# A nanobody against a stress-response A/B barrel protein

The binder covers a patch where a helix leads through a short loop into a β-strand, offering both side chains and exposed backbone. This surface belongs to the target, a stress-response A/B barrel domain-containing protein from Rhodospirillales.

Target sequence: MAKINHVVLFGWTAEATEHQKQACAEALAGLKAIIPGLLAYSGGDQNSPEAPGQGIDFGFVMTFTDAAARDAYLPHPDHQRVIREFIAPILRQVQVFDYALTD

Starting nanobody: EVQLVESGGGLVQPGGSLRLSCTASGMTSWYYDMGWYRQAPGNQRELAATIYSDGVTDYADSVKGRFTISRDKNTVYLQMNSLKPEDTAVYYCHLKVIYLGRPVKEYWGQGTQVTVSS

Numbering runs sequentially along each chain rather than by an antibody scheme. All structures and effects on binding here are computed, not measured.

At the start, the binder's Y31 in CDR1 rests on I83 of the target helix, while Y52, D54 and V56 in CDR2 gather around the target's R84. In CDR3, K96 reaches the target loop at A88, I98 lies against its L91, and G101 and V104 hydrogen-bond to the target strand. Each variant is compared with the parent sequence, meaning the best design up to that point.

## CDR2 and the strand contact

With D54→S, the binder is predicted to bind more weakly than the parent sequence. D54 lies against the target's Q80 and forms a salt bridge with R84. Serine is shorter and neutral, so losing that charge pair is a likely cause, though the variant has no reliable pose to inspect.

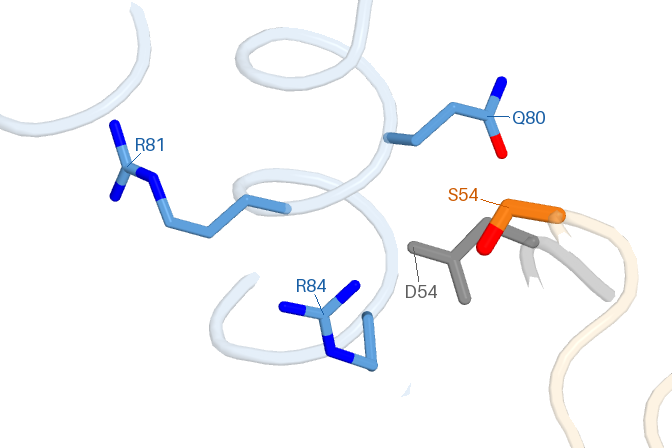
D54→S beside target Q80, R81 and R84, with the old side chain gray, the new one orange and target residues blue. Each close-up shows one of several predicted models, with close polar atoms joined by dashes; the text counts only contacts that most of the models share.

The predicted effect of Y99→R on target engagement is a large reduction. This CDR3 tyrosine only grazes the target's V94, yet with arginine the binder no longer settles in a definite position. So marginal a contact does not explain the loss.

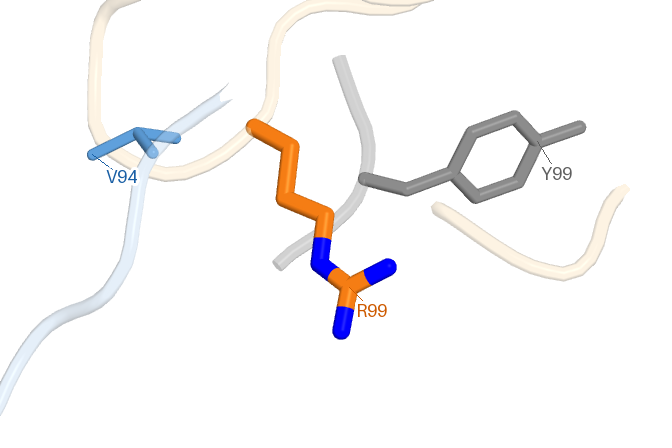
Y99→R near target V94, with the variant laid onto the earlier pose.

Predicted affinity after G101→K is lower. The binder's G101 makes a backbone-to-backbone hydrogen bond with the target's V94. In the variant, the nanobody sits differently and the lysine finds no lasting partner. A long, positive side chain may suit this spot poorly.

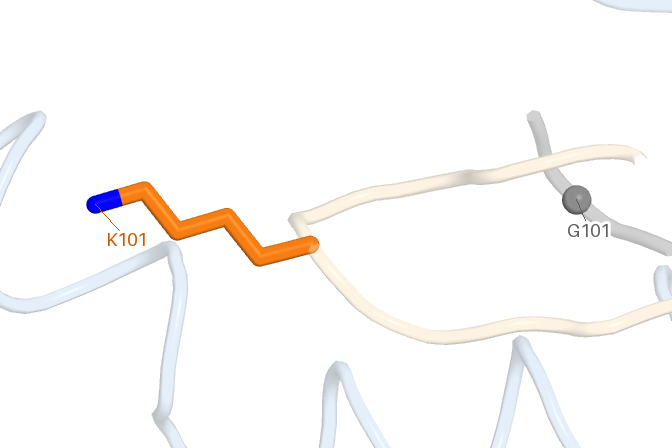
G101→K, with the old binder laid onto the new pose.

Y52→W/G101→S weakens the modelled binding. One edit enlarges the ring lying against the target's R84, and the other adds a small polar side chain at the backbone bond to V94. The pose becomes uncertain, and the two effects cannot be separated.

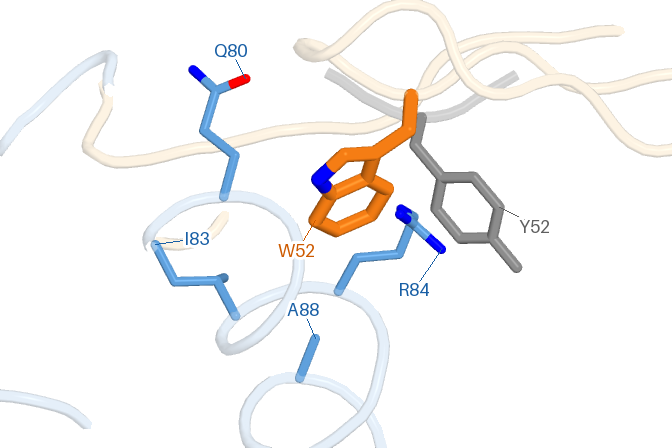
Y52→W with target Q80, I83, R84 and A88.

Here is what K96→R/Y99→R is predicted to do: it lowers affinity sharply. The binder's K96 donates a hydrogen bond to the backbone of the target's A88, and Y99 brushes V94, but the variant cannot be placed with confidence. Y99→R alone is already costly in this parent, so we learn little about position 96.

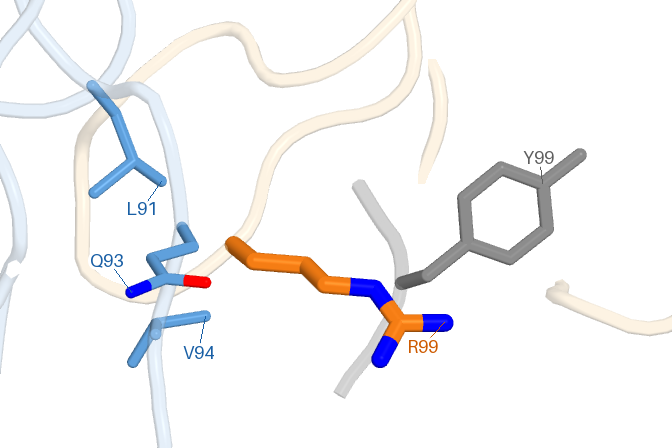
Y99→R with target L91, Q93 and V94, the variant laid onto the earlier pose.

## CDR1 and the target loop

There is reason to expect that Y31→F/M34→I makes binding stronger. Where Y31 rests on the target's I83, F31 reaches both I83 and R84, and the binder's L100 gains contact with the target's V96. Neither methionine nor isoleucine at 34 consistently touches the target. Dropping the hydroxyl may let the ring sit better on a nonpolar surface, but an indirect effect of I34 is also possible. Both edits enter the parent sequence.

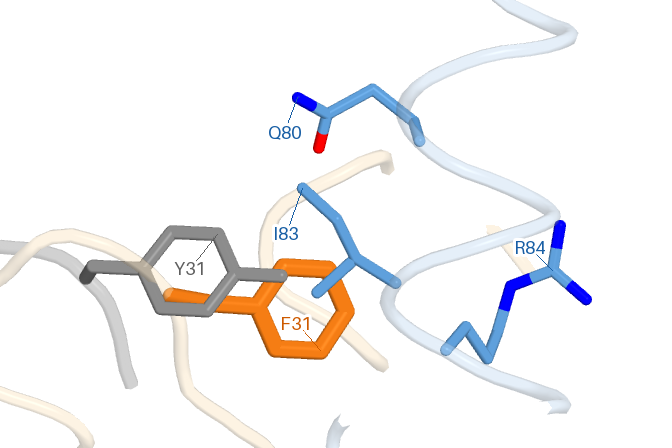
Y31→F with target Q80, I83 and R84.

With K96→R alone, the binder is predicted to bind far more weakly than the new parent, and its pose is unresolved. The charge is preserved, so geometry is the likelier problem: a broad, flat guanidinium group may not fit where lysine's compact amine meets the backbone of the target's A88.

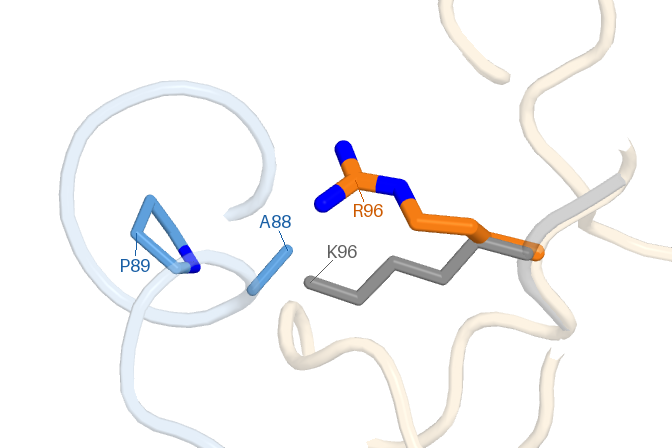
K96→R beside target A88 and P89, with the variant laid onto the earlier pose.

## The helix face and the CDR3 turn

The computed effect of V56→P on engagement is a steep drop. The binder's V56 leans on the target's R84, whereas the proline variant has no dependable pose. Proline removes a backbone NH and restricts the chain, so it may distort CDR2 as well as change that contact.

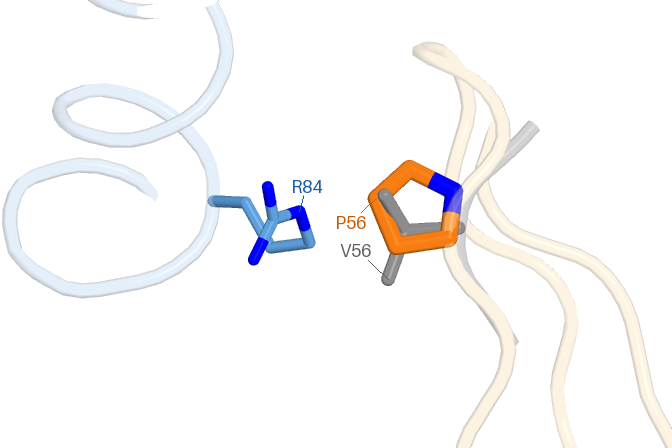
V56→P beside target R84, with the variant laid onto the earlier pose.

Predicted affinity after G101→A/R102→Y is much reduced. In the parent, G101 bonds to the target's V94 backbone and the binder's R102 just skims the target's R92 and Q93. No clear arrangement emerges for the variant. The CDR3 turn may be disturbed, but either edit could be responsible.

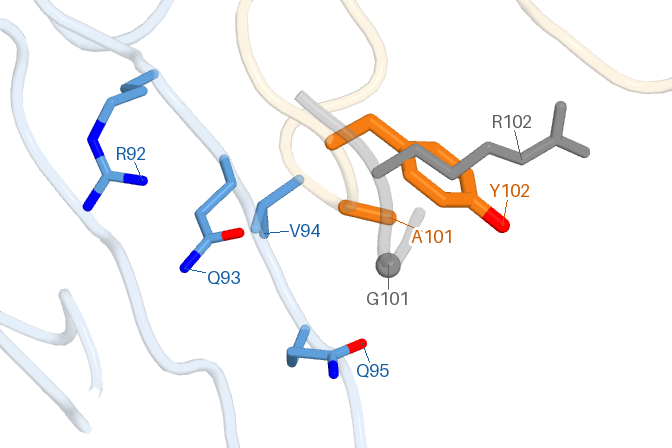
G101→A/R102→Y with target R92, Q93, V94 and Q95, the variant laid onto the earlier pose.

F31→Y/V56→S greatly weakens the modelled binding and leaves the pose in doubt. It restores the hydroxyl on the ring facing the target's I83 and R84, and replaces the valine against R84 with a small polar residue. Both edits make the helix contact less hydrophobic, which could explain the result.

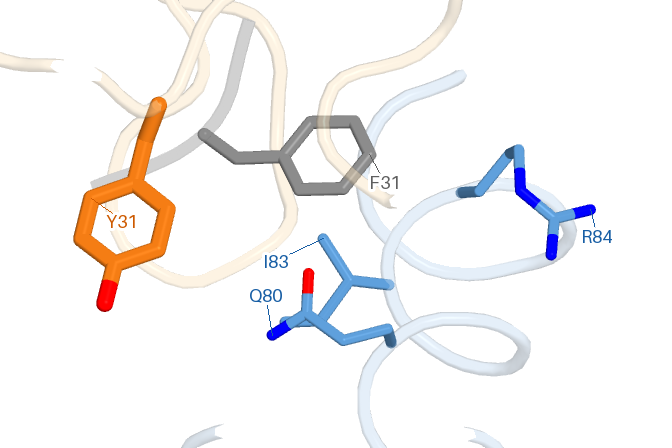
F31→Y with target Q80, I83 and R84, the variant laid onto the earlier pose.

As for V56→L/P103→S, it is expected to lower affinity a great deal, again without a settled pose. Leucine keeps a nonpolar group for the target's R84 but changes its reach and branching. The binder's P103 only grazes the target's R92 and Q93, though it may stiffen CDR3. Either poor fit or a looser loop is plausible.

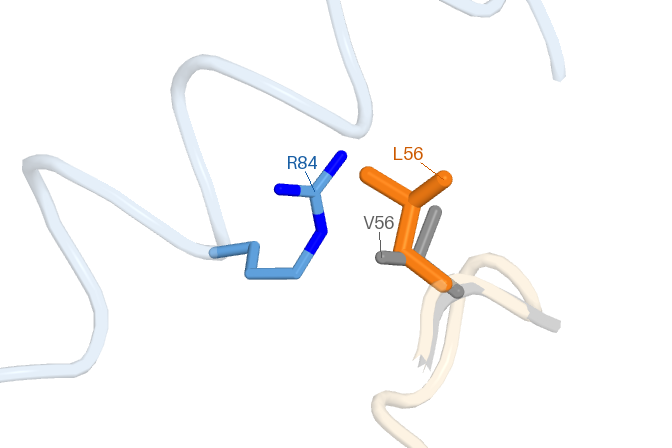
V56→L beside target R84, with the variant laid onto the earlier pose.

We can expect D54→N/V56→D to make binding far weaker. The pair removes the charge that bridges to the target's R84 and puts a carboxylate in place of the valine touching that same arginine. The complex becomes ill-defined, suggesting that a negative charge nearby cannot stand in for the original arrangement.

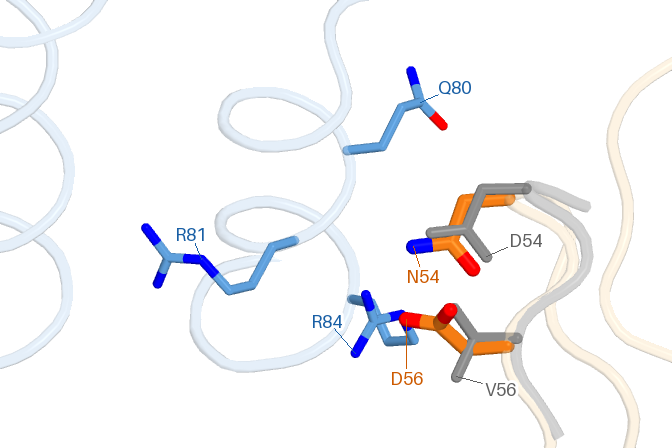
D54→N/V56→D with target Q80, R81 and R84, the variant laid onto the earlier pose.

With F31→Y/K96→R, the binder is predicted to bind much more weakly than the parent. The edits alter the ring on the target's I83 and R84 and the hydrogen bond to A88, and no trustworthy pose results. K96→R alone does comparable damage, so this says little about the tyrosine.

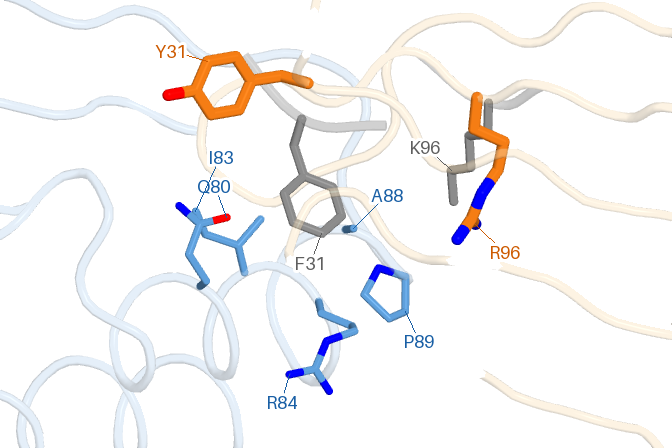
F31→Y/K96→R with target Q80, I83, R84, A88 and P89, the variant laid onto the earlier pose.

The predicted effect of D33→E/Y52→F/Y99→R on engagement is an improvement, and all three edits join the parent sequence. F52 lies against the target's R84 as tyrosine did, R99 merely grazes the target's V94, and binder position 33 still has no consistent contact. These contacts do not explain the gain or assign it to one edit. Y99→R, so costly in the starting design, is evidently accommodated in this setting.

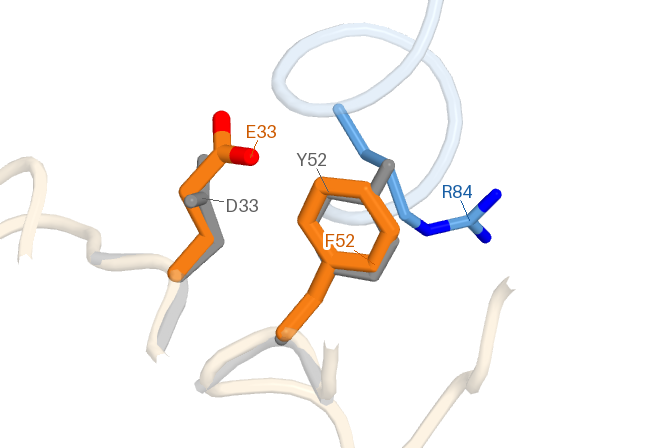
Y52→F and D33→E with target R84.

Computed affinity after F52→V is greatly reduced. Valine still touches the target's R84, so contact alone is not enough. An aromatic ring offers arginine a broad face and the possibility of a cation–π interaction, both of which valine probably forfeits.

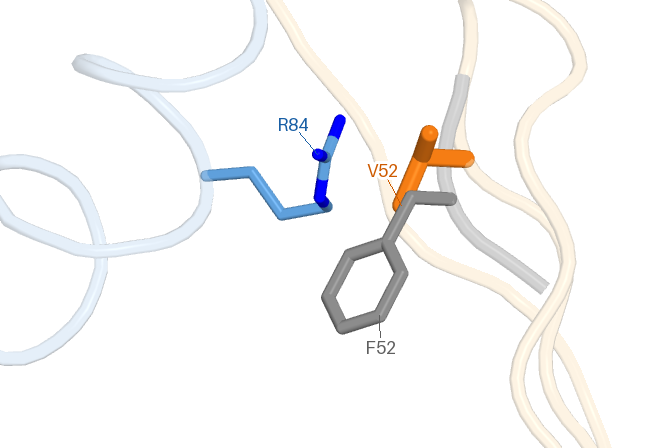
F52→V beside target R84.

## The CDR3 tip and the CDR1 loop

R102→E strengthens the predicted binding and is carried into the parent sequence. Like the arginine, the glutamate makes only glancing contact with the target's R92 and Q93, and no new salt bridge appears. The likely explanation is longer-range electrostatics, since a negative charge replaces a positive one near the target's R92.

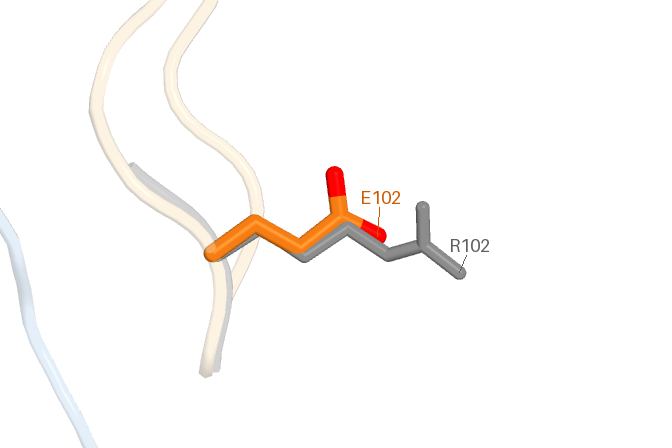
R102→E on the binder, with no target residue close enough to be drawn.

Here is what K96→N/G101→L is predicted to do: it cuts affinity severely and leaves the binder's placement uncertain. Asparagine is neutral and may be too short to reach the target's A88 backbone, while leucine adds bulk at the hydrogen bond to V94. The loss cannot be pinned on either alone.

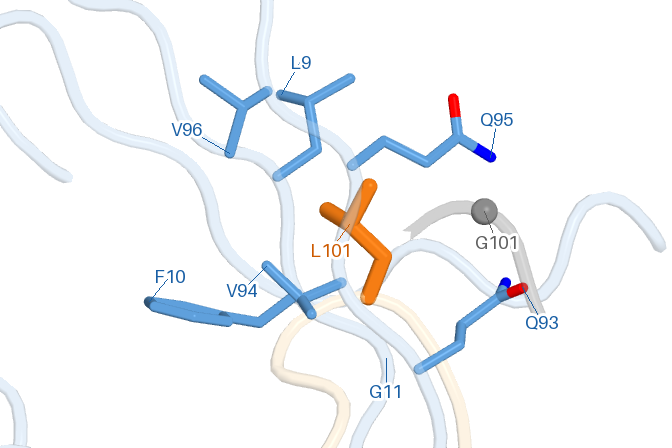
G101→L with target F10, Q93, V94, Q95, V96 and neighbors, the variant laid onto the earlier pose.

There is reason to expect that F31→P makes binding far weaker. F31 by now covers the target's I83, R84 and A88, and proline holds none of these contacts. The binder's Y32 steps in, touching I83 and A88 and hydrogen-bonding to the R84 backbone. However, its W30 loses the target's I83 and V94, and its D54 no longer lies against Q80. CDR1 appears to rearrange, and the substitute contacts do not seem to cover the cost.

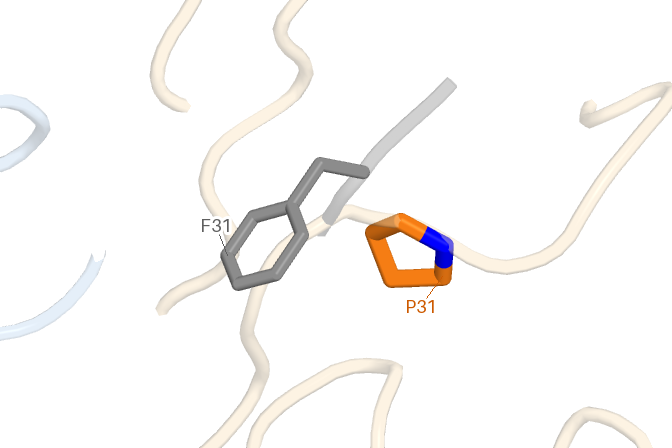
F31→P, with the old binder laid onto the new pose.

With G101→Y, the binder is predicted to bind about as strongly as the parent, which is retained. Tyrosine keeps the backbone bond to the target's V94, lies against Q95 and adds a hydrogen bond to the V96 backbone. The position therefore does not demand glycine or even a small residue. The added contacts bring no clear gain, perhaps because they are offset by strain in the turn.

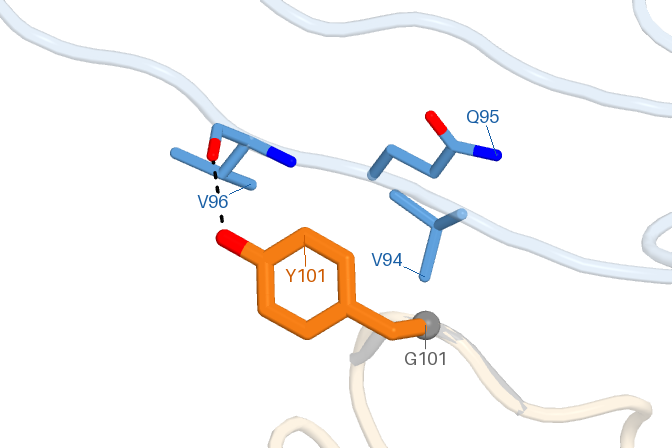
G101→Y with target V94, Q95 and V96.

## The interface as a whole

The best design carries Y31→F/D33→E/M34→I/Y52→F/Y99→R/R102→E. It is predicted to bind far better than the starting nanobody, with a confidently modelled interface.

Final nanobody: EVQLVESGGGLVQPGGSLRLSCTASGMTSWFYEIGWYRQAPGNQRELAATIFSDGVTDYADSVKGRFTISRDKNTVYLQMNSLKPEDTAVYYCHLKVIRLGEPVKEYWGQGTQVTVSS

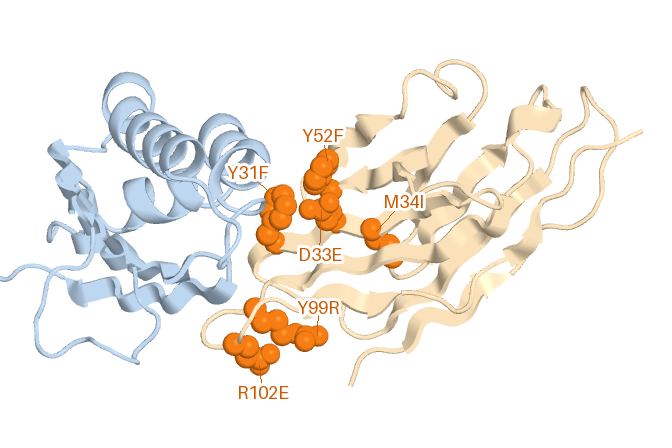
The final complex, with the target pale blue, the binder pale orange and the side chains that differ from the start as orange spheres.

On the target helix, the predictions favor surrounding R84 with an aromatic ring at binder position 52, aspartate at 54 and valine at 56. Binder W30 and F31 cover the neighboring I83. Both phenylalanines, at 31 and 52, arrive alongside other edits, so their advantage over tyrosine is unproven.

At the target loop, the predictions favor lysine at binder position 96 for the A88 backbone, with nonpolar I98 against A88 and L91. Along the target strand, binder positions 101 and 104 pair with the V94 and R92 backbone, while L100 covers V94 and V96. Glycine and tyrosine both serve at 101, and glutamate is preferred to arginine at 102.

The edits to avoid, on these predictions, are proline at 31 or 56, valine in place of the ring at 52, loss of the charge at 54, arginine at 96 and lysine at 101. Arginine at 99 depends on the rest of the sequence and should be judged in that context.